A two-helix minibinder against a DUF1801 domain-containing protein

The binder covered a patch of strands and loops on a DUF1801 domain-containing protein from Actinomycetota, where aromatic and aliphatic side chains lay among serines, lysines and arginines. All structures and outcomes here were computed, and none rests on a binding measurement.

Target sequence: MRVDASTIPEYFEAAGDRESDLREIDRIITQAAPDLKRQLFVGPSITMIGYGEMTWERPSGSGVWPLLGVALQKHYFAVYVAATRDGVMLAEHYSDRLGKTNNGKSCIRFRRVSDIDETEFANAVTDAVAWAEVQEERFGRNCAVPLLDGTGTE

Starting binder, 66 residues: SRRRELIEELIDFFFDLKITLSFEFAKFMKENGIETDDEEYVKFSDFIDKIFSQVIKLLEELLDSE

Co-folded model of the target and the binder:
Amino acid sequence: MRVDASTIPEYFEAAGDRESDLREIDRIITQAAPDLKRQLFVGPSITMIGYGEMTWERPSGSGVWPLLGVALQKHYFAVYVAATRDGVMLAEHYSDRLGKTNNGKSCIRFRRVSDIDETEFANAVTDAVAWAEVQEERFGRNCAVPLLDGTGTE
Amino acid sequence: SRRRELIEELIDFFFDLKITLSFEFAKFMKENGIETDDEEYVKFSDFIDKIFSQVIKLLEELLDSE
Repeated sequence: MRVDASTIPEYFEAAGDRESDLREIDRIITQAAPDLKRQLFVGPSITMIGYGEMTWERPSGSGVWPLLGVALQKHYFAVYVAATRDGVMLAEHYSDRLGKTNNGKSCIRFRRVSDIDETEFANAVTDAVAWAEVQEERFGRNCAVPLLDGTGTE
Repeated sequence: SRRRELIEELIDFFFDLKITLSFEFAKFMKENGIETDDEEYVKFSDFIDKIFSQVIKLLEELLDSE
């Protein structure tokens, strides 16, 4: 979902009544993966808090994509996970272990932070970091993730 | 409204599918011996991304017309 925010503090404010849950999601990610660069990602269709940075370059342009993205949707949070384990995307790999979630293959969807198993969510985060470290440089790399028309800002 | 909520869910569905397909396409190409810096892989990856971006854009326009 597009969100009218240009900084991470503005993104937290935009959460309104869901700000405390969003801050708790952020704390879980930053505790599990303290070395990931946190920045706001602004695309044509989505605004989200990004964790980690994967560089992409194509003849049509260049940019960055986050290893993890936390997006405000109208009635739920969506956490996009751009990583795999054993050939399966991590959101799918964890789909039966995260509690009250409605996962896609690349995203974890839930209404409240209390709906998720915090330990398994942190495990998914650490698995994403492990995938990234095998594939490329720790915080900047080319990889086979989607081309997105977004920019990272802090 | 239920219509607005459905359109928003479709945008999220196609965004998830876009990310998923990029990983599946890279996997398919690597299984066929084509690396991600290969010129043909890059062209098809760009083409696929543009298609999904256009679908999402049209859904956004539909939402804005509500």

Each round made replacements in the binder's parent sequence, the best design up to that point, and was judged against it.

Round 1, Leu63→Lys in the second helix, was predicted to strengthen binding. The leucine had made no steady contact, and the lysine sat near the target's Arg2, a pairing of like charges that did not explain the gain. Elsewhere, binder Phe23 picked up target Ala144. The variant became the parent sequence.

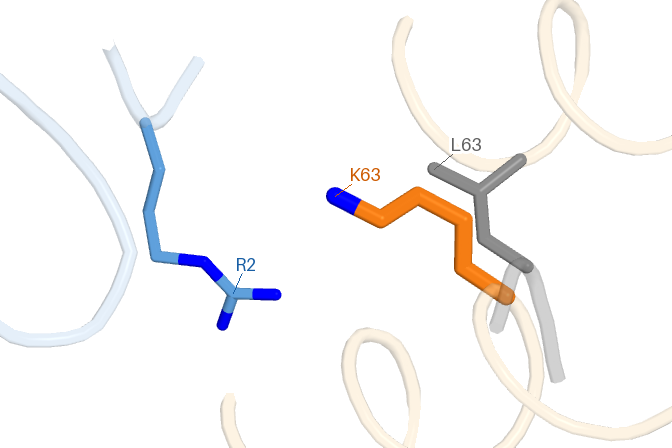
Leu63→Lys beside target Arg2, with the old side chain in gray, the new one in orange and the target in blue. Throughout, dashed lines are the polar contacts of just the one model drawn; the description keeps to bonds found in a majority of the models.

Round 2 combined Glu35→Ser in the connecting loop with Val42→Asn and Ser45→Ala in the second helix, and was predicted to stabilize the complex. Position 35 had no steady contact before or after. Valine had rested on target Pro59, whereas asparagine only grazed that loop, and alanine exchanged serine's hydrogen bond to target Arg58 for packing. These contacts offered no clear cause, and all three replacements were kept.

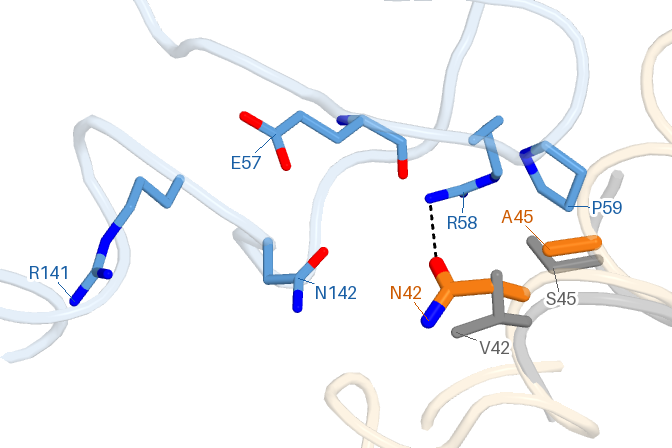
Val42→Asn and Ser45→Ala near target Glu57, Arg58 and Pro59.

In round 3, Leu58→Glu left predicted binding essentially unchanged. Neither side chain at this second-helix position held a contact with the target, and the parent sequence stayed.

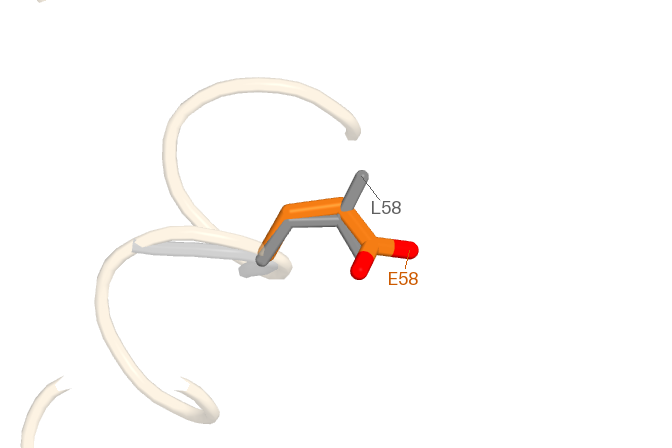
Leu58→Glu, with no target residue close enough to draw.

Phe23→Trp, Ser53→Lys and Ile56→Lys, in round 4, were predicted to weaken binding greatly. On the first helix, Phe23 had nestled among target Ala82, Ala83, Thr84, Met89 and Trp131, and tryptophan also reached Ala144 and Val145. On the second, Lys53 formed a salt bridge with target Glu154 and Lys56 leaned on target Ser45. The larger ring may have fitted poorly despite its added contacts, but it was not tested alone.

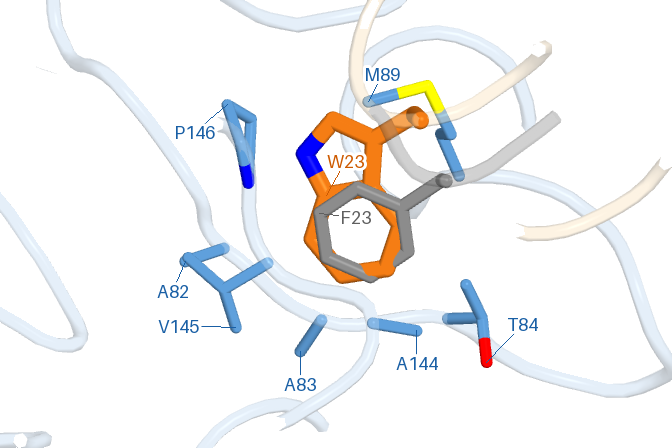
Phe23→Trp among target Ala82, Thr84, Met89 and Val145.

Round 5 brought Glu8→Leu, Lys18→Trp and Glu60→Phe, which were predicted to destabilize the complex severely. Position 8 lost its packing on target Met1, Trp18 found target Val145 and Pro146, and Phe60 touched target Arg2 and Ser45 as the glutamate had. Removing acids near the target's basic residues may have contributed.

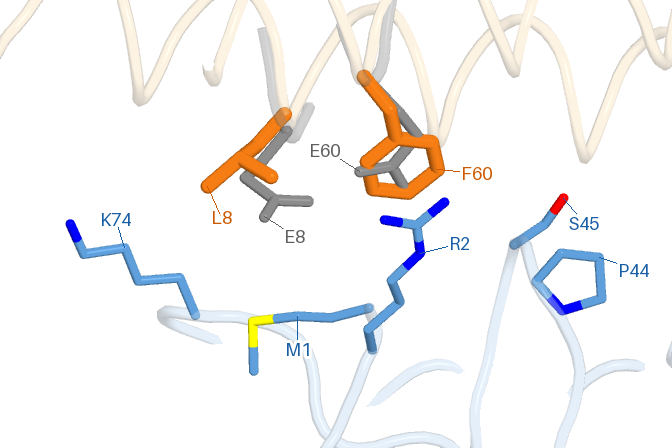
Glu60→Phe and Glu8→Leu near target Met1, Arg2, Ser45 and Lys74.

Lys30→Phe, alone in round 6, was predicted to weaken binding sharply. The first-helix lysine had been free of steady contacts, while the ring settled on target Phe139 and the binder's loop gained backbone hydrogen bonds nearby. Binder Glu8 and Ala45 lost their packing, so the design may have shifted unfavorably.

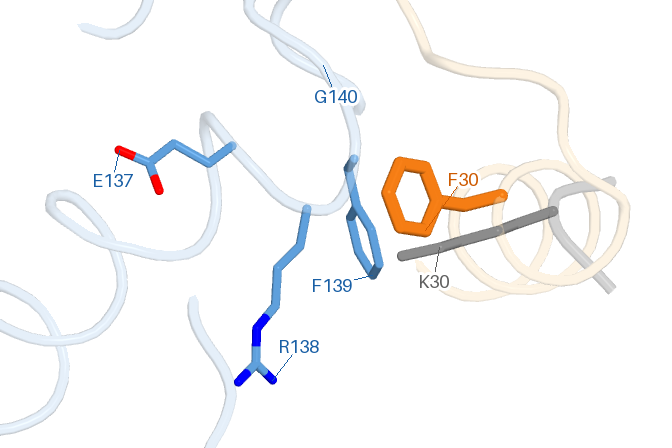
Lys30→Phe beside target Arg138 and Phe139.

Round 7 tried Asp46→Ser in the second helix and was predicted to destabilize the complex. Aspartate had packed along target Arg58, Pro59 and Ser60, hydrogen bonding to both the backbone and side chain of Ser60. Serine retained only the side-chain bond, suggesting that this loop needed the carboxylate's reach and charge.

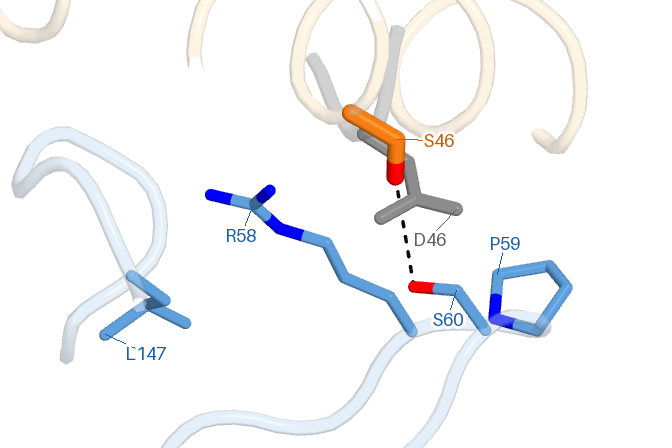
Asp46→Ser against target Arg58, Pro59 and Ser60.

For Glu5→Ser, Asp12→Arg and Glu60→Pro in round 8, the prediction was far weaker binding, with no reliable placement of the binder. In the parent sequence, Glu5 had paired with target Lys74, and Asp12 had bonded to target Tyr76, Tyr80 and Arg109. An arginine facing Arg109 could have been repelled, and proline could have broken the second helix.

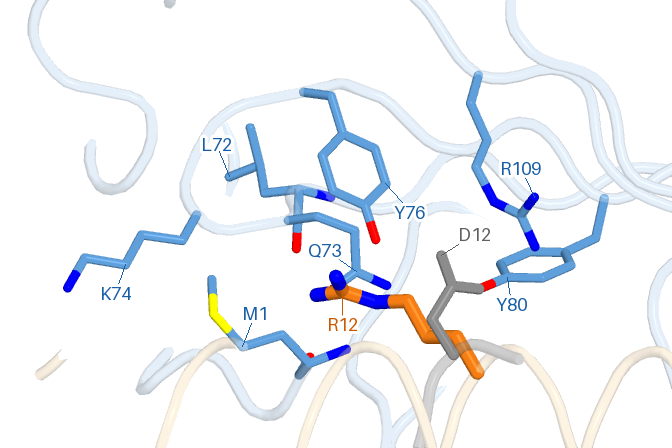
Asp12→Arg laid onto the earlier design's pose, near target Tyr76, Tyr80 and Arg109.

Round 9, with Glu5→Ala, Phe13→Asp and Asp16→Glu in the first helix, made no appreciable difference to predicted binding. Ala5 gave up the salt bridge to target Lys74, while Asp13 and Glu16 each formed one with target Arg109. Like the aspartate before it, Glu16 bonded to the backbone of target Ser106 and Cys107. Gains and losses may have cancelled, and the parent sequence was retained.

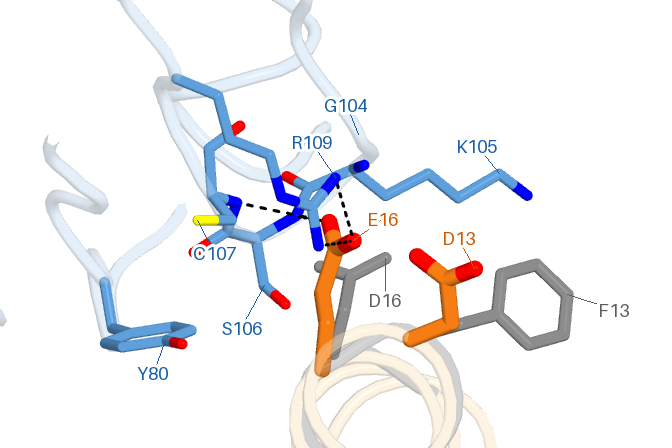
Asp16→Glu and Phe13→Asp near target Ser106, Cys107 and Arg109.

Ala26→Tyr in round 10 was predicted to weaken binding. The first-helix alanine had no steady partner, whereas tyrosine hydrogen bonded to target Glu137 and packed on Ala144. Those additions did not explain the loss, though a large ring may have been awkward here.

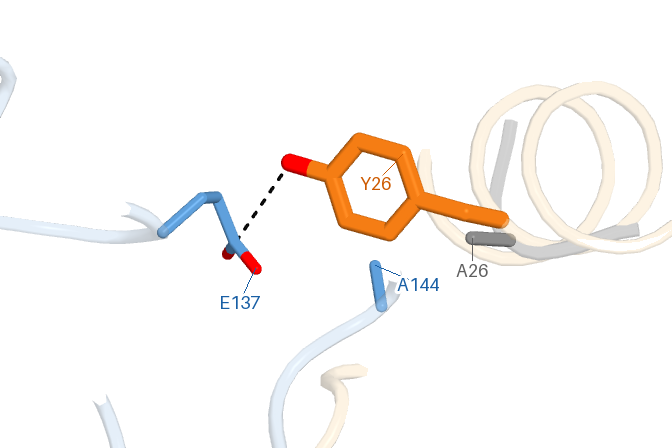
Ala26→Tyr beside target Glu137 and Ala144.

Round 11 introduced Glu8→Arg, Ala45→Val and Glu60→Arg, and was predicted to destabilize the complex greatly, leaving its arrangement uncertain. The original residues had packed on target Met1, Arg58, and Arg2 with Ser45, respectively. Reversing two charges near the target's basic amino terminus was a plausible cause, although valine also suits helices less well than alanine.

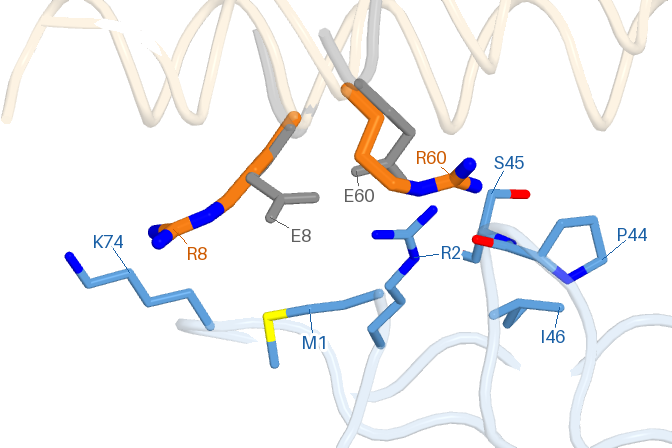
Glu60→Arg and Glu8→Arg laid onto the earlier design's pose, near target Met1, Arg2 and Lys74.

With Lys43→Ser in round 12, predicted binding held about level. Both side chains merely brushed target Pro59 from the second helix, and the replacement was not kept.

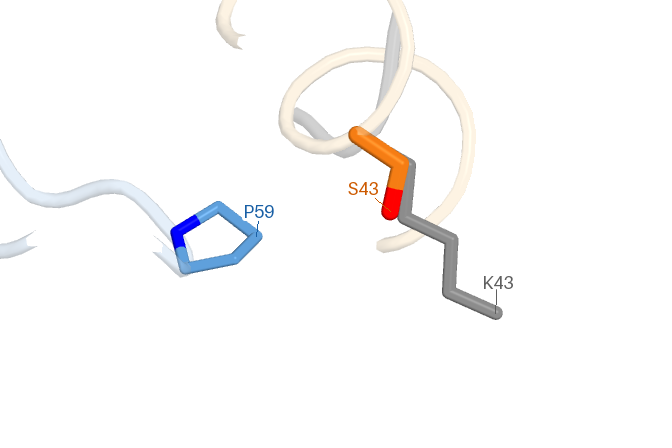
Lys43→Ser near target Pro59.

Thr36→Ser, Asp49→Ser and Glu60→Val, in round 13, were predicted to strengthen binding. In the loop, Ser36 packed on target Asn142, where threonine had only grazed Arg138. Ser49 traded a salt bridge with target Arg58 for hydrogen bonds to that arginine and the backbone of target Leu147, and binder Asp46 took up the salt bridge. Val60 kept the contact with target Ser45 but left Arg2. The rearranged bonding around Arg58 may have helped, though no replacement was isolated. This became the parent sequence.

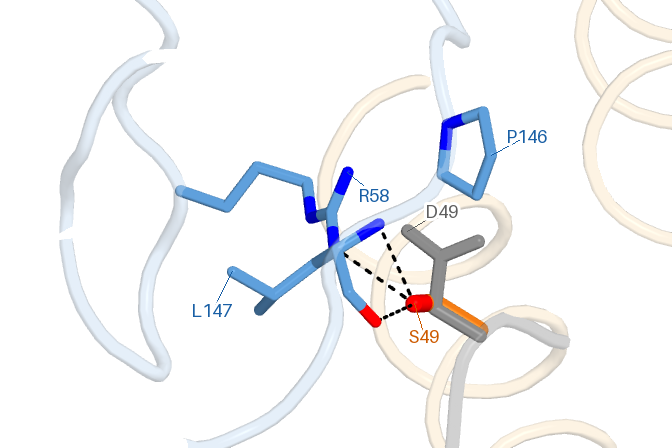
Asp49→Ser near target Arg58, Pro146 and Leu147.

Round 14, comprising Ser22→His, Lys30→Phe and Glu40→Leu, was predicted to weaken binding greatly. Ser22 in the first helix had skimmed target Ala144 to Pro146, while histidine packed on Pro146 and bonded to target Arg58. Binder Asp46 lost its salt bridge, perhaps through competition for that arginine. Positions 30 and 40 made no steady contacts, though Phe30 had already been costly alone.

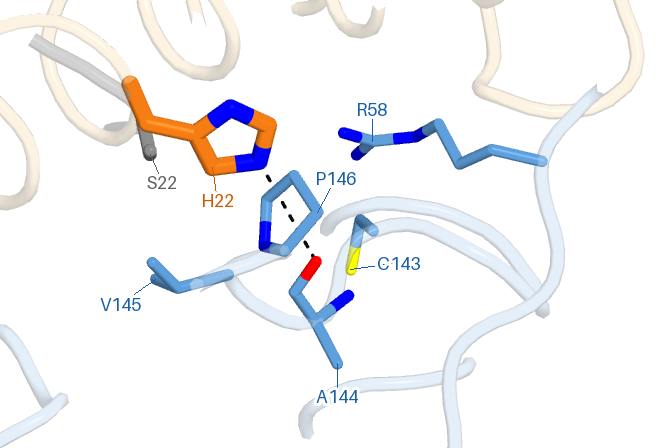
Ser22→His near target Arg58, Ala144 and Pro146.

In round 15, Glu9→Met, Ser22→His and Phe44→Val were predicted to destabilize the complex. Positions 9 and 44 stayed clear of the target. His22 again bonded to target Arg58, and again the binder lost both the Asp46 salt bridge and the packing of Ile19 on target Trp65. The repetition cast suspicion on histidine without isolating it.

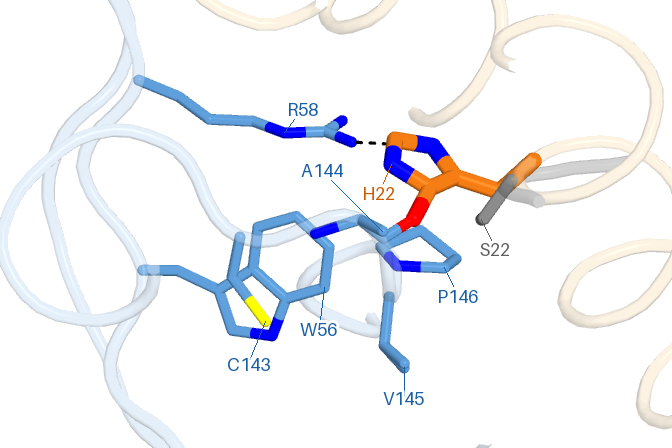
Ser22→His beside target Arg58, Val145 and Pro146.

A large drop in binding was predicted for round 16, which joined Glu5→Gln, Phe23→Trp and Asn42→Leu. Gln5 lost the hydrogen bond to target His75, and position 42 remained marginal. This time Trp23 held only target Thr84 and Met89 of phenylalanine's former partners, again consistent with a poor fit for the larger ring.

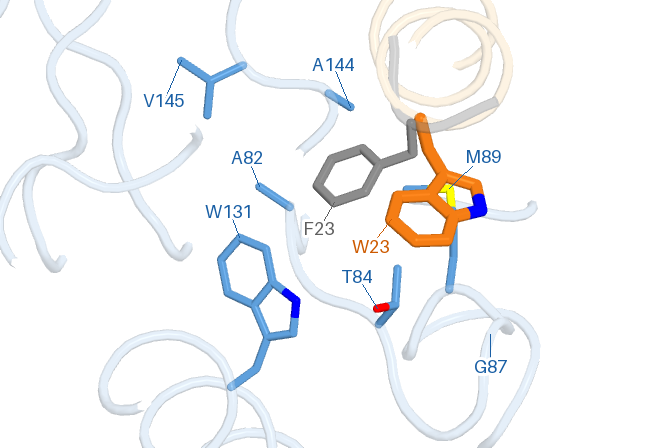
Phe23→Trp near target Thr84, Met89 and Trp131.

Round 17 made Glu8→Phe, Asp16→Trp and Lys18→Tyr, and was predicted to destabilize the complex heavily, with no trustworthy binding pose. Glu8 had rested on target Met1, and Lys18 had lightly touched target Leu147 and Leu148. Asp16 had accepted hydrogen bonds from the backbone of target Ser106 and Cys107, a role tryptophan's ring could not fill, making it a likely contributor.

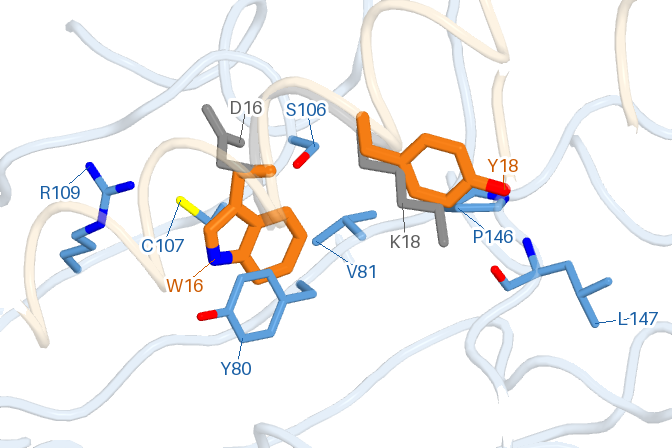
Asp16→Trp and Lys18→Tyr laid onto the earlier design's pose, near target Ser106, Cys107 and Leu147.

Phe15→Arg, Ser22→Asn and Ile56→Val, in round 18, were predicted to weaken binding substantially. Phe15 had packed against target Ile46, Met48, Trp65 and Tyr80. Arginine hydrogen bonded to target Ser45 and Tyr80 but lost Met48 and Trp65, probably a poor exchange in so hydrophobic a patch. Asn22 packed on target Pro146, Val56 stayed peripheral, and the binder's Asp46 salt bridge disappeared again.

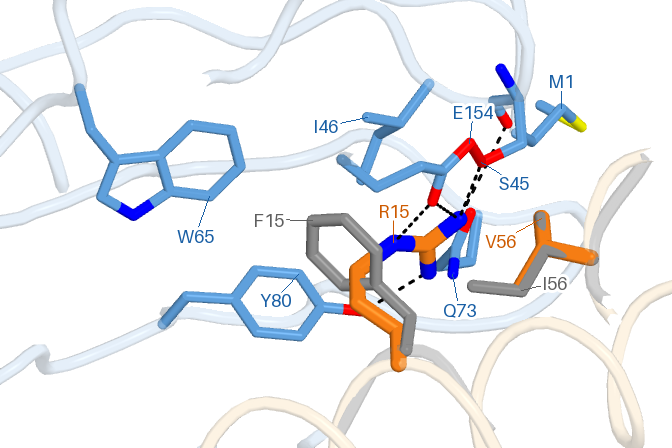
Phe15→Arg and Ile56→Val near target Ser45, Ile46, Trp65 and Tyr80.

The best design came from round 13 and also carried the replacements of rounds 1 and 2. It was predicted to bind far more strongly than the starting binder, with a confidently modelled interface.

Final sequence: SRRRELIEELIDFFFDLKITLSFEFAKFMKENGISSDDEEYNKFADFISKIFSQVIKLLVELKDSE

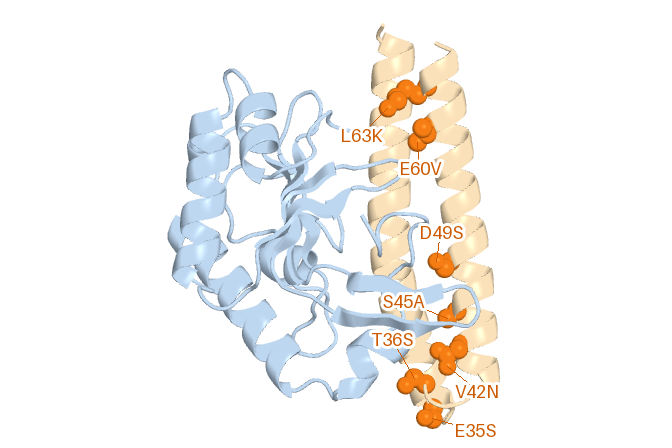
The final complex, with the target in pale blue, the binder in pale orange and the side chains that differ from the start as orange spheres.

Overall, the predictions favored a hydrophobic stripe on the binder's first helix, with Phe15 and Ile19 against target Trp65 and Tyr80, and Phe23 against target Met89 and Trp131. Beside it they favored acids, with Asp12 facing target Tyr76, Tyr80 and Arg109, and aspartate or perhaps glutamate at binder position 16 meeting the backbone of target Ser106 and Cys107. On the second helix, Asp46 had the clearest support, gripping target Arg58 to Ser60, and the best design paired it with a small polar Ser49.

The predictions disfavored aromatic rings at binder positions 26 and 30, even when these added contacts. On the weaker evidence of combined replacements, they also disfavored larger side chains at 22 and 23, tryptophan at 16, proline at 60, and arginine at 8, 12, 15 or 60.